Biochemist: The target is the bacterial enamine deaminase RidA. How does a nanobody grip a site where greasy strand side chains lie among polar and charged ones?

Target: MASKRQVVNIPGLAHRAPIPNGAKIGNMVFSSAISGRDTETDKLPEEPDRQAEALFRNIRTFMKNAGATPDNIAHMTVFLKEEKLRDSINKEWVKMFPDEKDRPARHAVTGELRGGMLFQIELIAVL

Starting nanobody: DVQLVESGGGLVQPGGSLRLSCAASESIFGFSFMAWYRQGPGEQRELVAVITRGGFAIYADSVKGRFTISRDNAKNMVYLLMSNLRPEDTAVYYCNRLLSGPWGQGTQVTVSS

The two are predicted to dock like this:
């Protein structure tokens, strides 16, 4: 794998820390934690289904800016504030990956999230 | 910025094993990825392995099946277990935060008969 990173960003979703939204290294793409902030309104929707929709829109934008599509996603780590919120993720998951025989691997972790976030997603894609 | 200190390198014969350690000066729990890179003589630094916060790992083709990356978030440690070592694995090995952050001094691995 080549070591030089090609930065991938989502306009309007910059981290406070000096890190990009992700990087392309060779044929692999890695994201930092992507949130469900709506980049048009600059707000974090309070309702779980709306926040999950915004999150998956941000994932599509990230993948496009990496020169790829959701079909290239190999693995998602899903951070949930509470276990019951999984249903909102699953709703968007089946929209993005409708073929049950062609889905990424997924791992969910429940834990504290700051600032009204109900979800974050980190992903690995292979081109 | 986090400080990363690599250790565990050494001289080993082909077919041998080594376990590299990376100690972080701060919590690594929030880091999306931790990685091992290596740099051979006269070569550019190359990515060897990456591990997610949740423990999913991915490897360069050249080391797949022989190397295992792991992380212990509670101890702020990252490891690289290297087995069936080859002369081509000779390099300085570095751990890194992948998306950002400084490089440590690295740890030298030398594989020769």
């Amino acid at each position: 794998m080549a070591s030089k990173r090609q930065v991938v960003n989502i306009p309007g979703l910059a981290h406070r820390a000096p890190i990009p939204n992700g990087a392309k290294i060779g044929n692999m793409v890695f994201s930092s934690a992507i949130s469900g902030r709506d980049t048009e309104t600059d707000k974090l929707p309070e309702e779980p289904d709306r926040q999950a929709e915004a999150l998956f829109r941000n994932i599509r934008t990230f993948m496009k800016n990496a020169g790829a599509t959701p079909d290239n996603i190999a693995h998602m780590t899903v951070f949930l504030k509470e276990e019951k919120l999984r249903d909102s993720i699953n709703k968007e998951w089946v929209k993005m990956f409708p073929d049950e025989k062609d889905r990424p691997a997924r791992h969910a972790v429940t834990g504290e999230l700051r600032g009204g976030m109900l979800f974050q997603i980190e992903l690995i894609a292979v081109l | 910025d986090v400080q990363l200190v690599e250790s565990g390198g050494g001289l080993v014969q082909p077919g041998g094993s080594l376990r590299l350690s990376c100690a972080a000066s701060e919590s690594i729990f929030g880091f999306s990825f931790m990685a091992w890179y290596r740099q051979g003589p006269g070569e550019q630094r190359e990515l060897v392995a990456v591990i997610t916060r949740g423990g999913f790992a991915i490897y360069a083709d050249s080391v797949k099946g022989r190397f295992t990356i792991s992380r212990d978030n509670a101890k702020n440690m990252v490891y690289l277990l290297m087995s069936n070592l080859r002369p081509e694995d000779t390099a300085v090995y570095y751990c890194n935060r992948l998306l950002s952050g400084p490089w440590g001094q690295g740890t030298q691995v030398t594989v020769s008969s």

Structural biologist: It must cover the greasy patches without stranding polar groups. All structures and outcomes here are computed, not measured. Numbering runs sequentially along each chain, without an antibody scheme. Each candidate is compared with the template, the best design so far.

Biochemist: The binder's Phe33, in CDR1, rests against target Phe30, Ser31 and Ile124. Could tyrosine in its place boost binding?

Structural biologist: Yes, predicted binding improves, and this becomes the template. The ring keeps Phe30 and Ile124 and adds hydrogen bonds to the target backbone at Ser31 and Leu123, probably anchoring it through the hydroxyl.

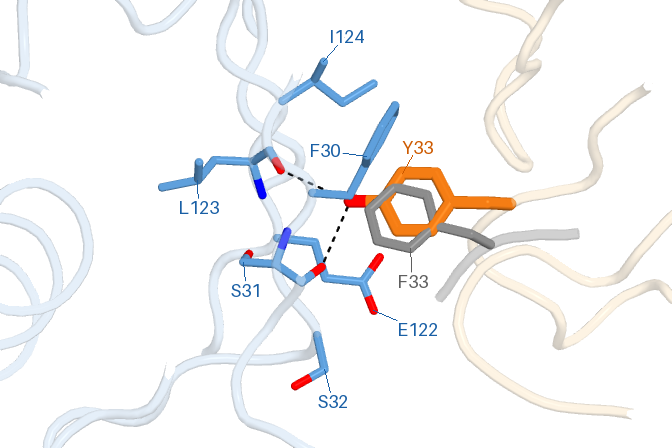
Tyrosine (orange) in place of Phe33 (gray), with target residues including Phe30, Ser31 and Leu123 in blue. Here and below, any dashes link polar atoms that lie close in one sampled model; only those that persist from model to model count as bonds in the text.

Biochemist: The binder's Leu99, in CDR3, touches target Ser32. Does tyrosine there help or harm?

Structural biologist: It harms predicted binding badly. No reliable pose emerges, so crowding by the ring is only a guess.

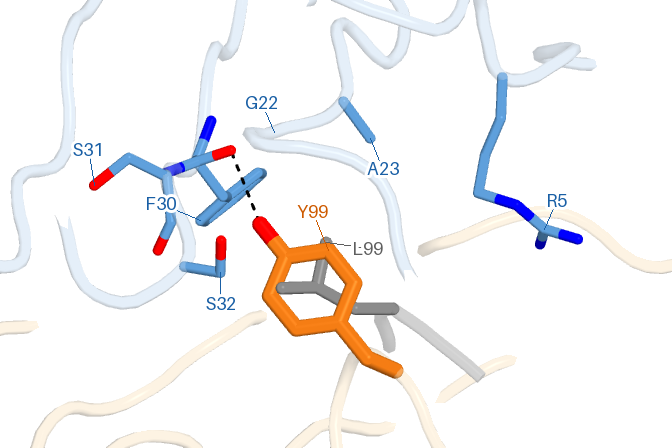
Tyrosine in place of Leu99, near target Ala23 and Ser32.

Biochemist: Gly54, in the binder's CDR2, has no steady contact. True or false: valine there changes little.

Structural biologist: False; modelled binding improves, and valine joins the template. It reaches target Thr77 and His107, apparently covering surface that glycine leaves bare.

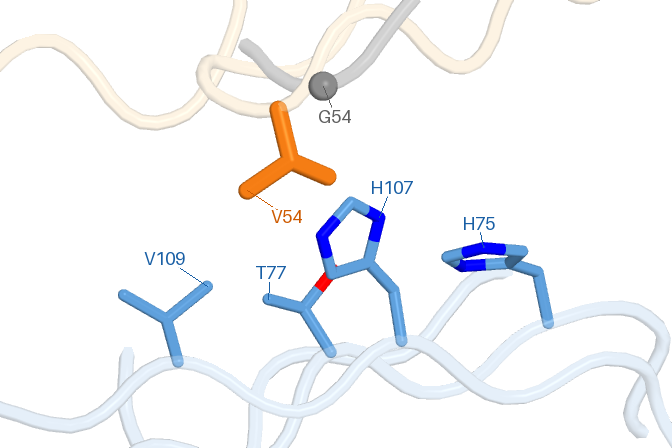
Valine in place of Gly54, near target Thr77 and His107.

Biochemist: The binder's Arg53, in CDR2, lies against target Phe79 and forms a salt bridge with Glu122. Could alanine strengthen binding?

Structural biologist: No, predicted binding stays level, so arginine remains. Alanine loses both contacts; perhaps the salt bridge barely repays the cost of shedding water.

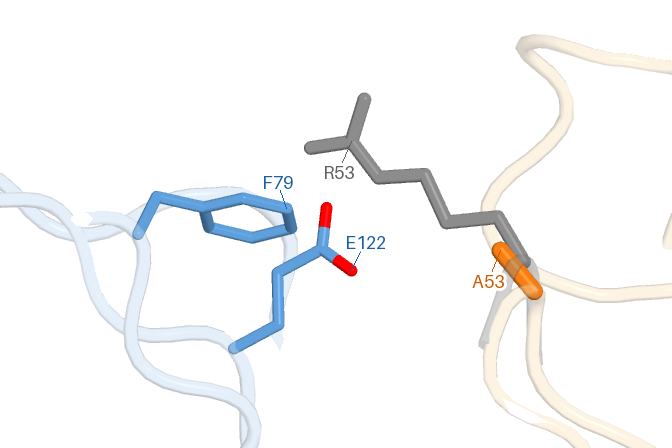
Alanine in place of Arg53, near target Phe79 and Glu122.

Biochemist: Is histidine in place of the binder's Val54, which touches target Thr77 and His107, a help or a harm?

Structural biologist: Neither, by prediction, and valine stays. Histidine keeps His107 and trades Thr77 for Val109, plausibly an even exchange, though binder Arg45 loses a backbone hydrogen bond to target Ser3.

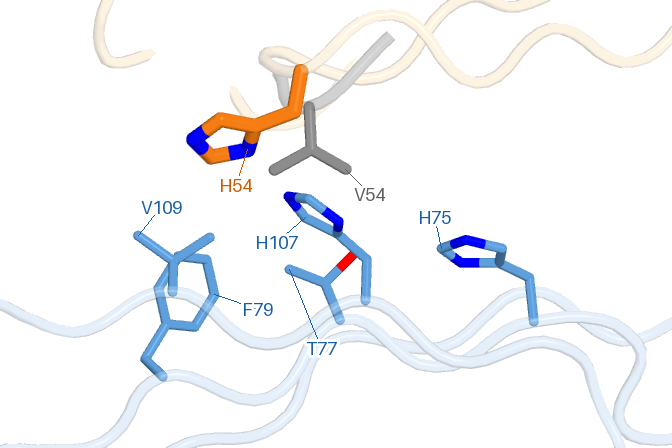
Histidine in place of Val54, near target His107 and Val109.

Biochemist: The binder's Ser32, in CDR1, hydrogen-bonds to target Glu122. True or false: alanine makes little difference.

Structural biologist: True in the model, and serine stays. Alanine only grazes Glu122, while binder Thr52 gains contact with target Ile124. The hydrogen bond seems dispensable.

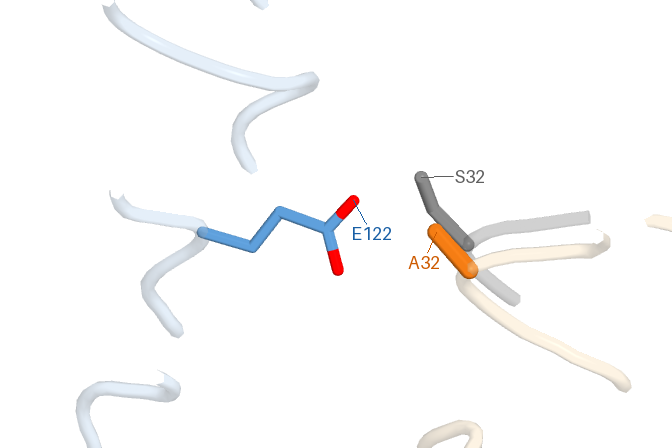
Alanine in place of binder Ser32, near target Glu122.

Biochemist: The binder's Tyr33 holds target Phe30, Ile124 and nearby backbone. Could valine improve on it?

Structural biologist: No, expected binding falls sharply, with no dependable pose. Valine presumably lacks the reach, and it has no hydroxyl.

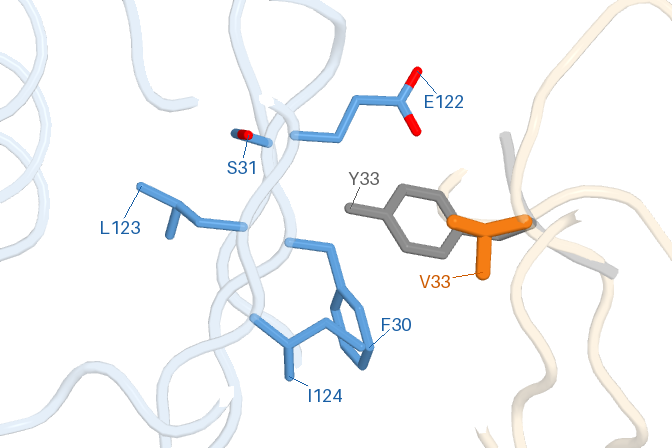
Valine in place of Tyr33, overlaid on the template's pose near target Phe30 and Ile124.

Biochemist: The binder's Val50, in CDR2, meets target Phe30. Tell me plainly whether leucine helps or harms.

Structural biologist: It harms predicted binding. Leucine still meets Phe30, but binder Arg45 loses target Ser3, and binder Leu47 loses target Ile25 and Phe30. The extra length may push the framework away.

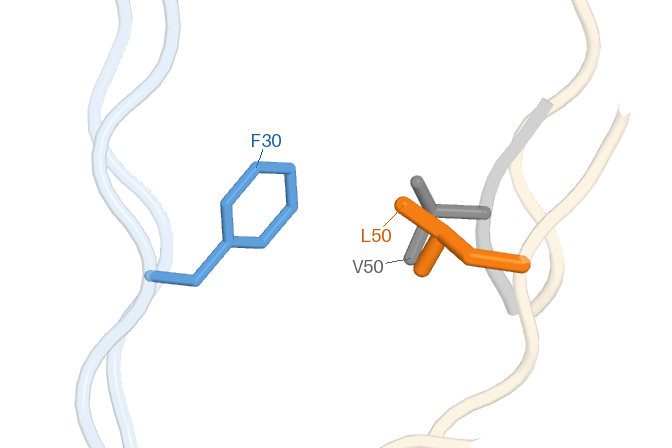
Leucine in place of Val50, near target Phe30.

Biochemist: The binder's Thr52, in CDR2, just brushes target Ile124. True or false: asparagine leaves binding much the same.

Structural biologist: False; computed binding improves, giving a new template. Asparagine settles against Ile124 and hydrogen-bonds to target His75, its amide probably reaching where threonine's hydroxyl cannot.

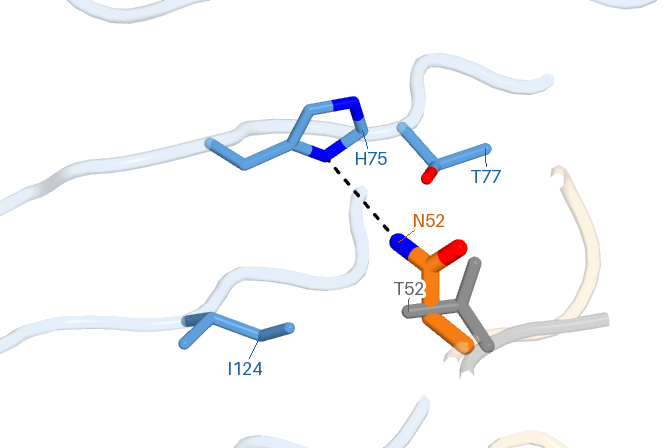
Asparagine in place of Thr52, near target His75 and Ile124.

Biochemist: Could proline in place of that Asn52, with its hold on target His75 and Ile124, boost binding?

Structural biologist: No, predicted binding drops steeply. Proline makes no steady contact, binder Phe56 loses those same partners, and binder Ile58 loses target Phe30. The rigid ring may distort CDR2.

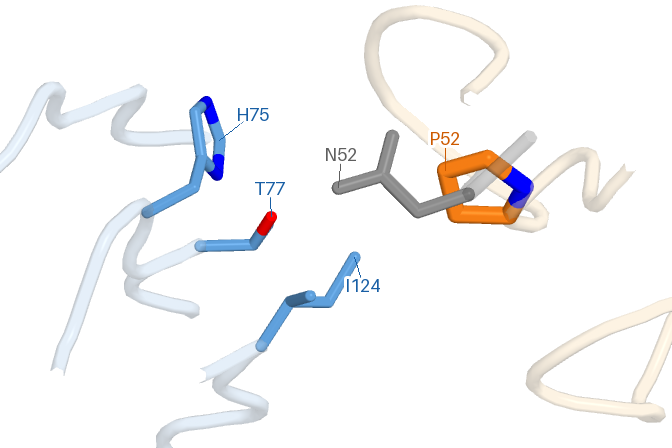
Proline in place of Asn52, near target His75 and Ile124.

Biochemist: Does glutamate in place of the binder's Ser32, the partner of target Glu122, help or harm?

Structural biologist: Neither, really, in the model, so serine stays. Glutamate lies against Glu122 despite their like charges; perhaps water softens the repulsion.

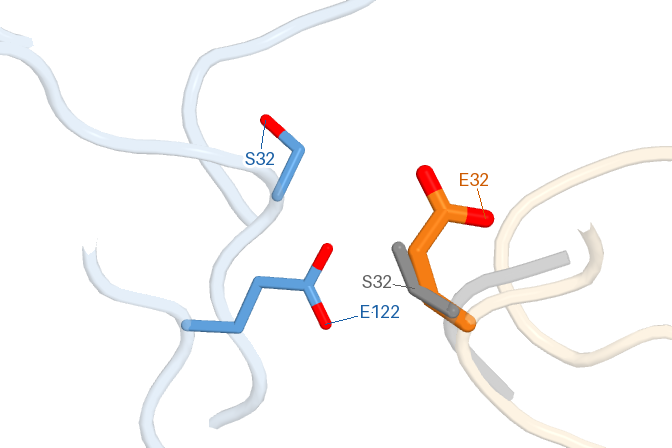
Glutamate in place of binder Ser32, near target Glu122.

Biochemist: The binder's Leu98, in CDR3, nestles against target Ile25 and Phe30, and its backbone hydrogen-bonds to Arg5. True or false: tryptophan changes little.

Structural biologist: False; predicted binding deteriorates greatly. Tryptophan merely skims Arg5, and binder Leu47 loses target Ser3, Ile25 and Phe30. Despite new contacts in CDR2, the indole seems too bulky to seat.

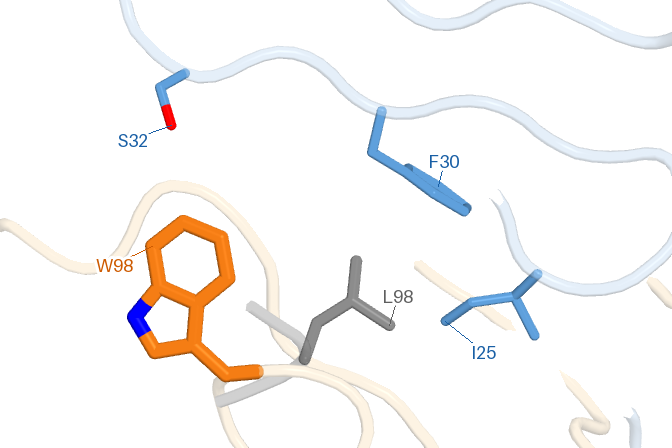
Tryptophan in place of Leu98, near target Ile25 and Phe30.

Biochemist: Could tyrosine in place of the binder's Val50, beside target Phe30, tighten binding?

Structural biologist: No, predicted binding is far weaker, and no credible pose appears. Together with leucine, that suggests little spare room.

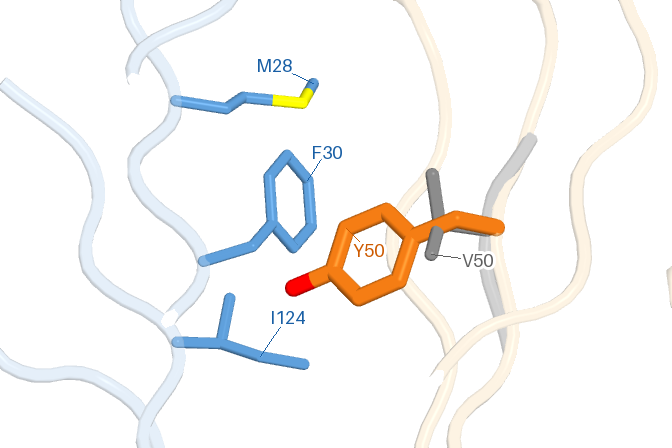
Tyrosine in place of Val50, overlaid on the template's pose near target Phe30.

Biochemist: With Asn52 in the template, does alanine in place of binder Ser32, bonded to target Glu122, help or harm?

Structural biologist: Neither, by prediction, and the template stands. Alanine hardly reaches Glu122, while Asn52 gains a hydrogen bond to target Thr77. Again serine's hydroxyl looks optional.

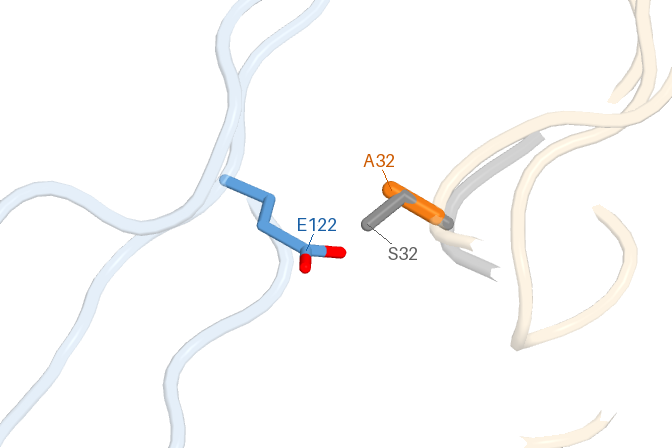
Alanine in place of binder Ser32, beside target Glu122.

Biochemist: Take arginine in place of the binder's Leu98, which touches target Arg5, Ile25 and Phe30. True or false: binding barely moves.

Structural biologist: False; modelled binding weakens. The backbone bond to Arg5 survives, but arginine leaves Ile25 and Phe30, and binder Leu99 shifts onto them. A charge probably suits that greasy patch poorly.

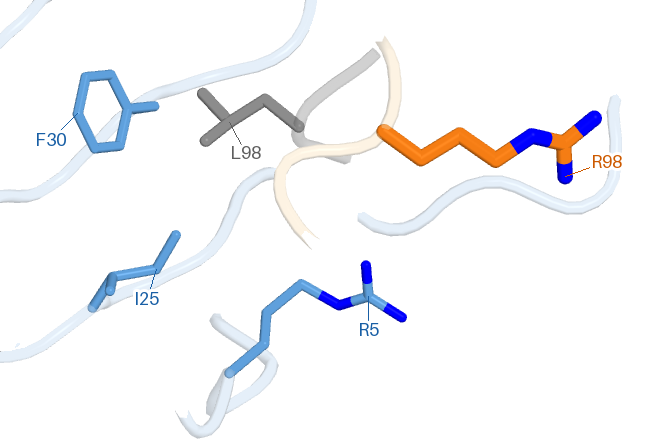
Arginine in place of Leu98, near target Arg5, Ile25 and Phe30.

Biochemist: Could phenylalanine in place of the same Leu98, on target Ile25 and Phe30, boost binding?

Structural biologist: No, expected binding falls a long way. The ring touches both, but the bond to target Arg5 goes, and binder Leu47 loses target Ser3 and Phe30 while gaining Met28. Shape evidently matters alongside greasiness.

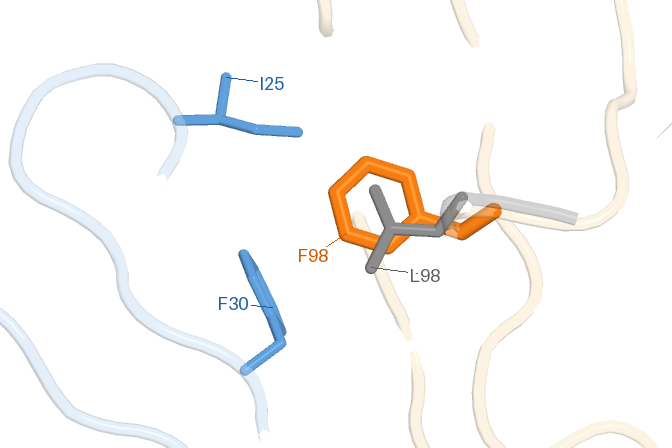
Phenylalanine in place of Leu98, near target Ile25 and Phe30.

Biochemist: The binder's Ile58, in CDR2, spans target Met28, Phe30 and Val126. Does tryptophan help or harm?

Structural biologist: It harms computed binding. Tryptophan keeps only Met28, and binder Leu47 loses its bond to target Ser3. The flat ring probably fits this uneven patch less well.

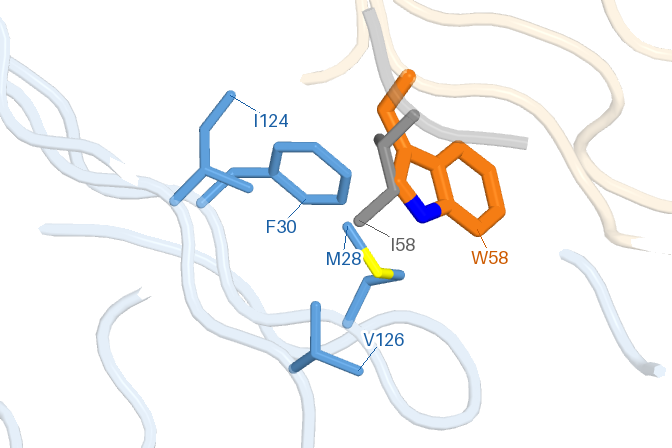
Tryptophan in place of Ile58, near target Met28, Phe30 and Val126.

Biochemist: True or false: lysine in place of the binder's Ser32, hydrogen-bonded to target Glu122, changes little.

Structural biologist: False; predicted binding worsens. Lysine touches Glu122 without forming a salt bridge, and contacts the target's own Ser32, which binder Leu99 loses. It may be displacing that leucine.

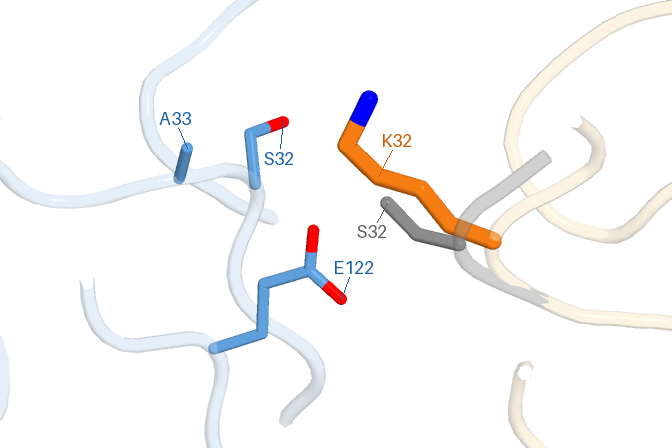
Lysine in place of binder Ser32, near target Ser32 and Glu122.

Biochemist: Could isoleucine in place of the binder's Tyr33, with its packing on target Phe30 and Ile124 and its bonds to the backbone, strengthen binding?

Structural biologist: No, modelled binding is much weaker. Isoleucine retains the packing but loses the hydrogen bonds, and binder Leu47 and Ile58 slip off Phe30. Phenylalanine also lacks those bonds, so the ring itself probably matters.

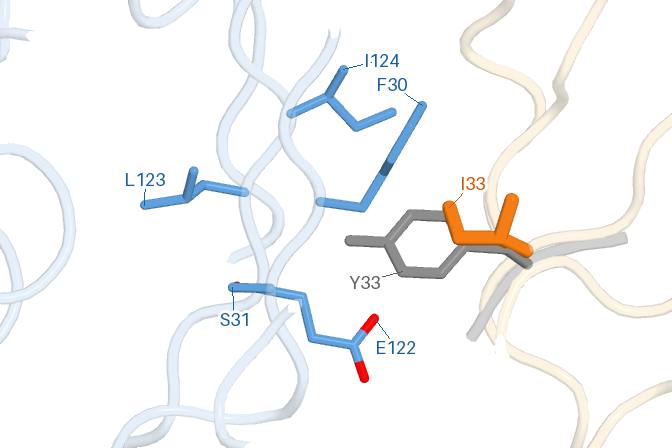
Isoleucine in place of Tyr33, near target Phe30 and Ile124.

Biochemist: Which design comes out best?

Structural biologist: The one carrying Tyr33, Asn52 and Val54. Its predicted binding is far better than the start's, though confidence in the modelled interface is only moderate.

Final nanobody: DVQLVESGGGLVQPGGSLRLSCAASESIFGFSYMAWYRQGPGEQRELVAVINRVGFAIYADSVKGRFTISRDNAKNMVYLLMSNLRPEDTAVYYCNRLLSGPWGQGTQVTVSS

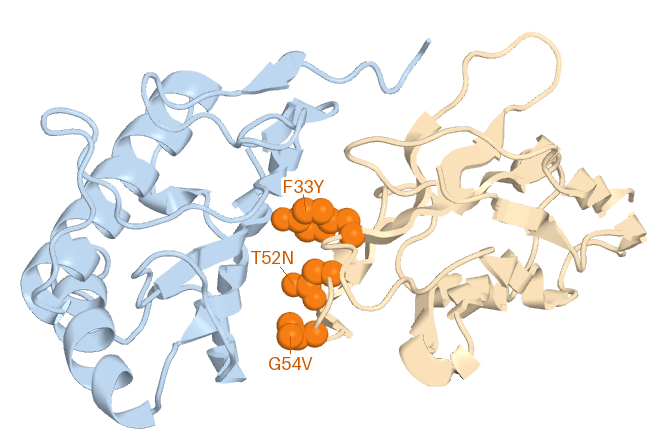
The final complex, with the target pale blue, the binder pale orange and side chains that differ from the start as orange spheres.

Biochemist: So what does this target want from a binder?

Structural biologist: The predictions favor close-fitting hydrophobic cover of target Ile25, Phe30 and Ile124, with well-placed hydrogen bonds alongside. On the binder, that means tyrosine at 33 to reach the target backbone, asparagine at 52 for target His75, and valine or histidine at 54 against target His107. They also favor keeping the binder's aliphatic Val50, Ile58, Leu98 and Leu99; weaker candidates often disturb framework Leu47 too.

Pairing with target Glu122 from binder position 32 or 53 appears optional. The edits to avoid, by these predictions, are larger side chains at 50, aromatic rings at 58, 98 or 99, aliphatic replacements at 33, proline at 52, lysine at 32 and arginine at 98.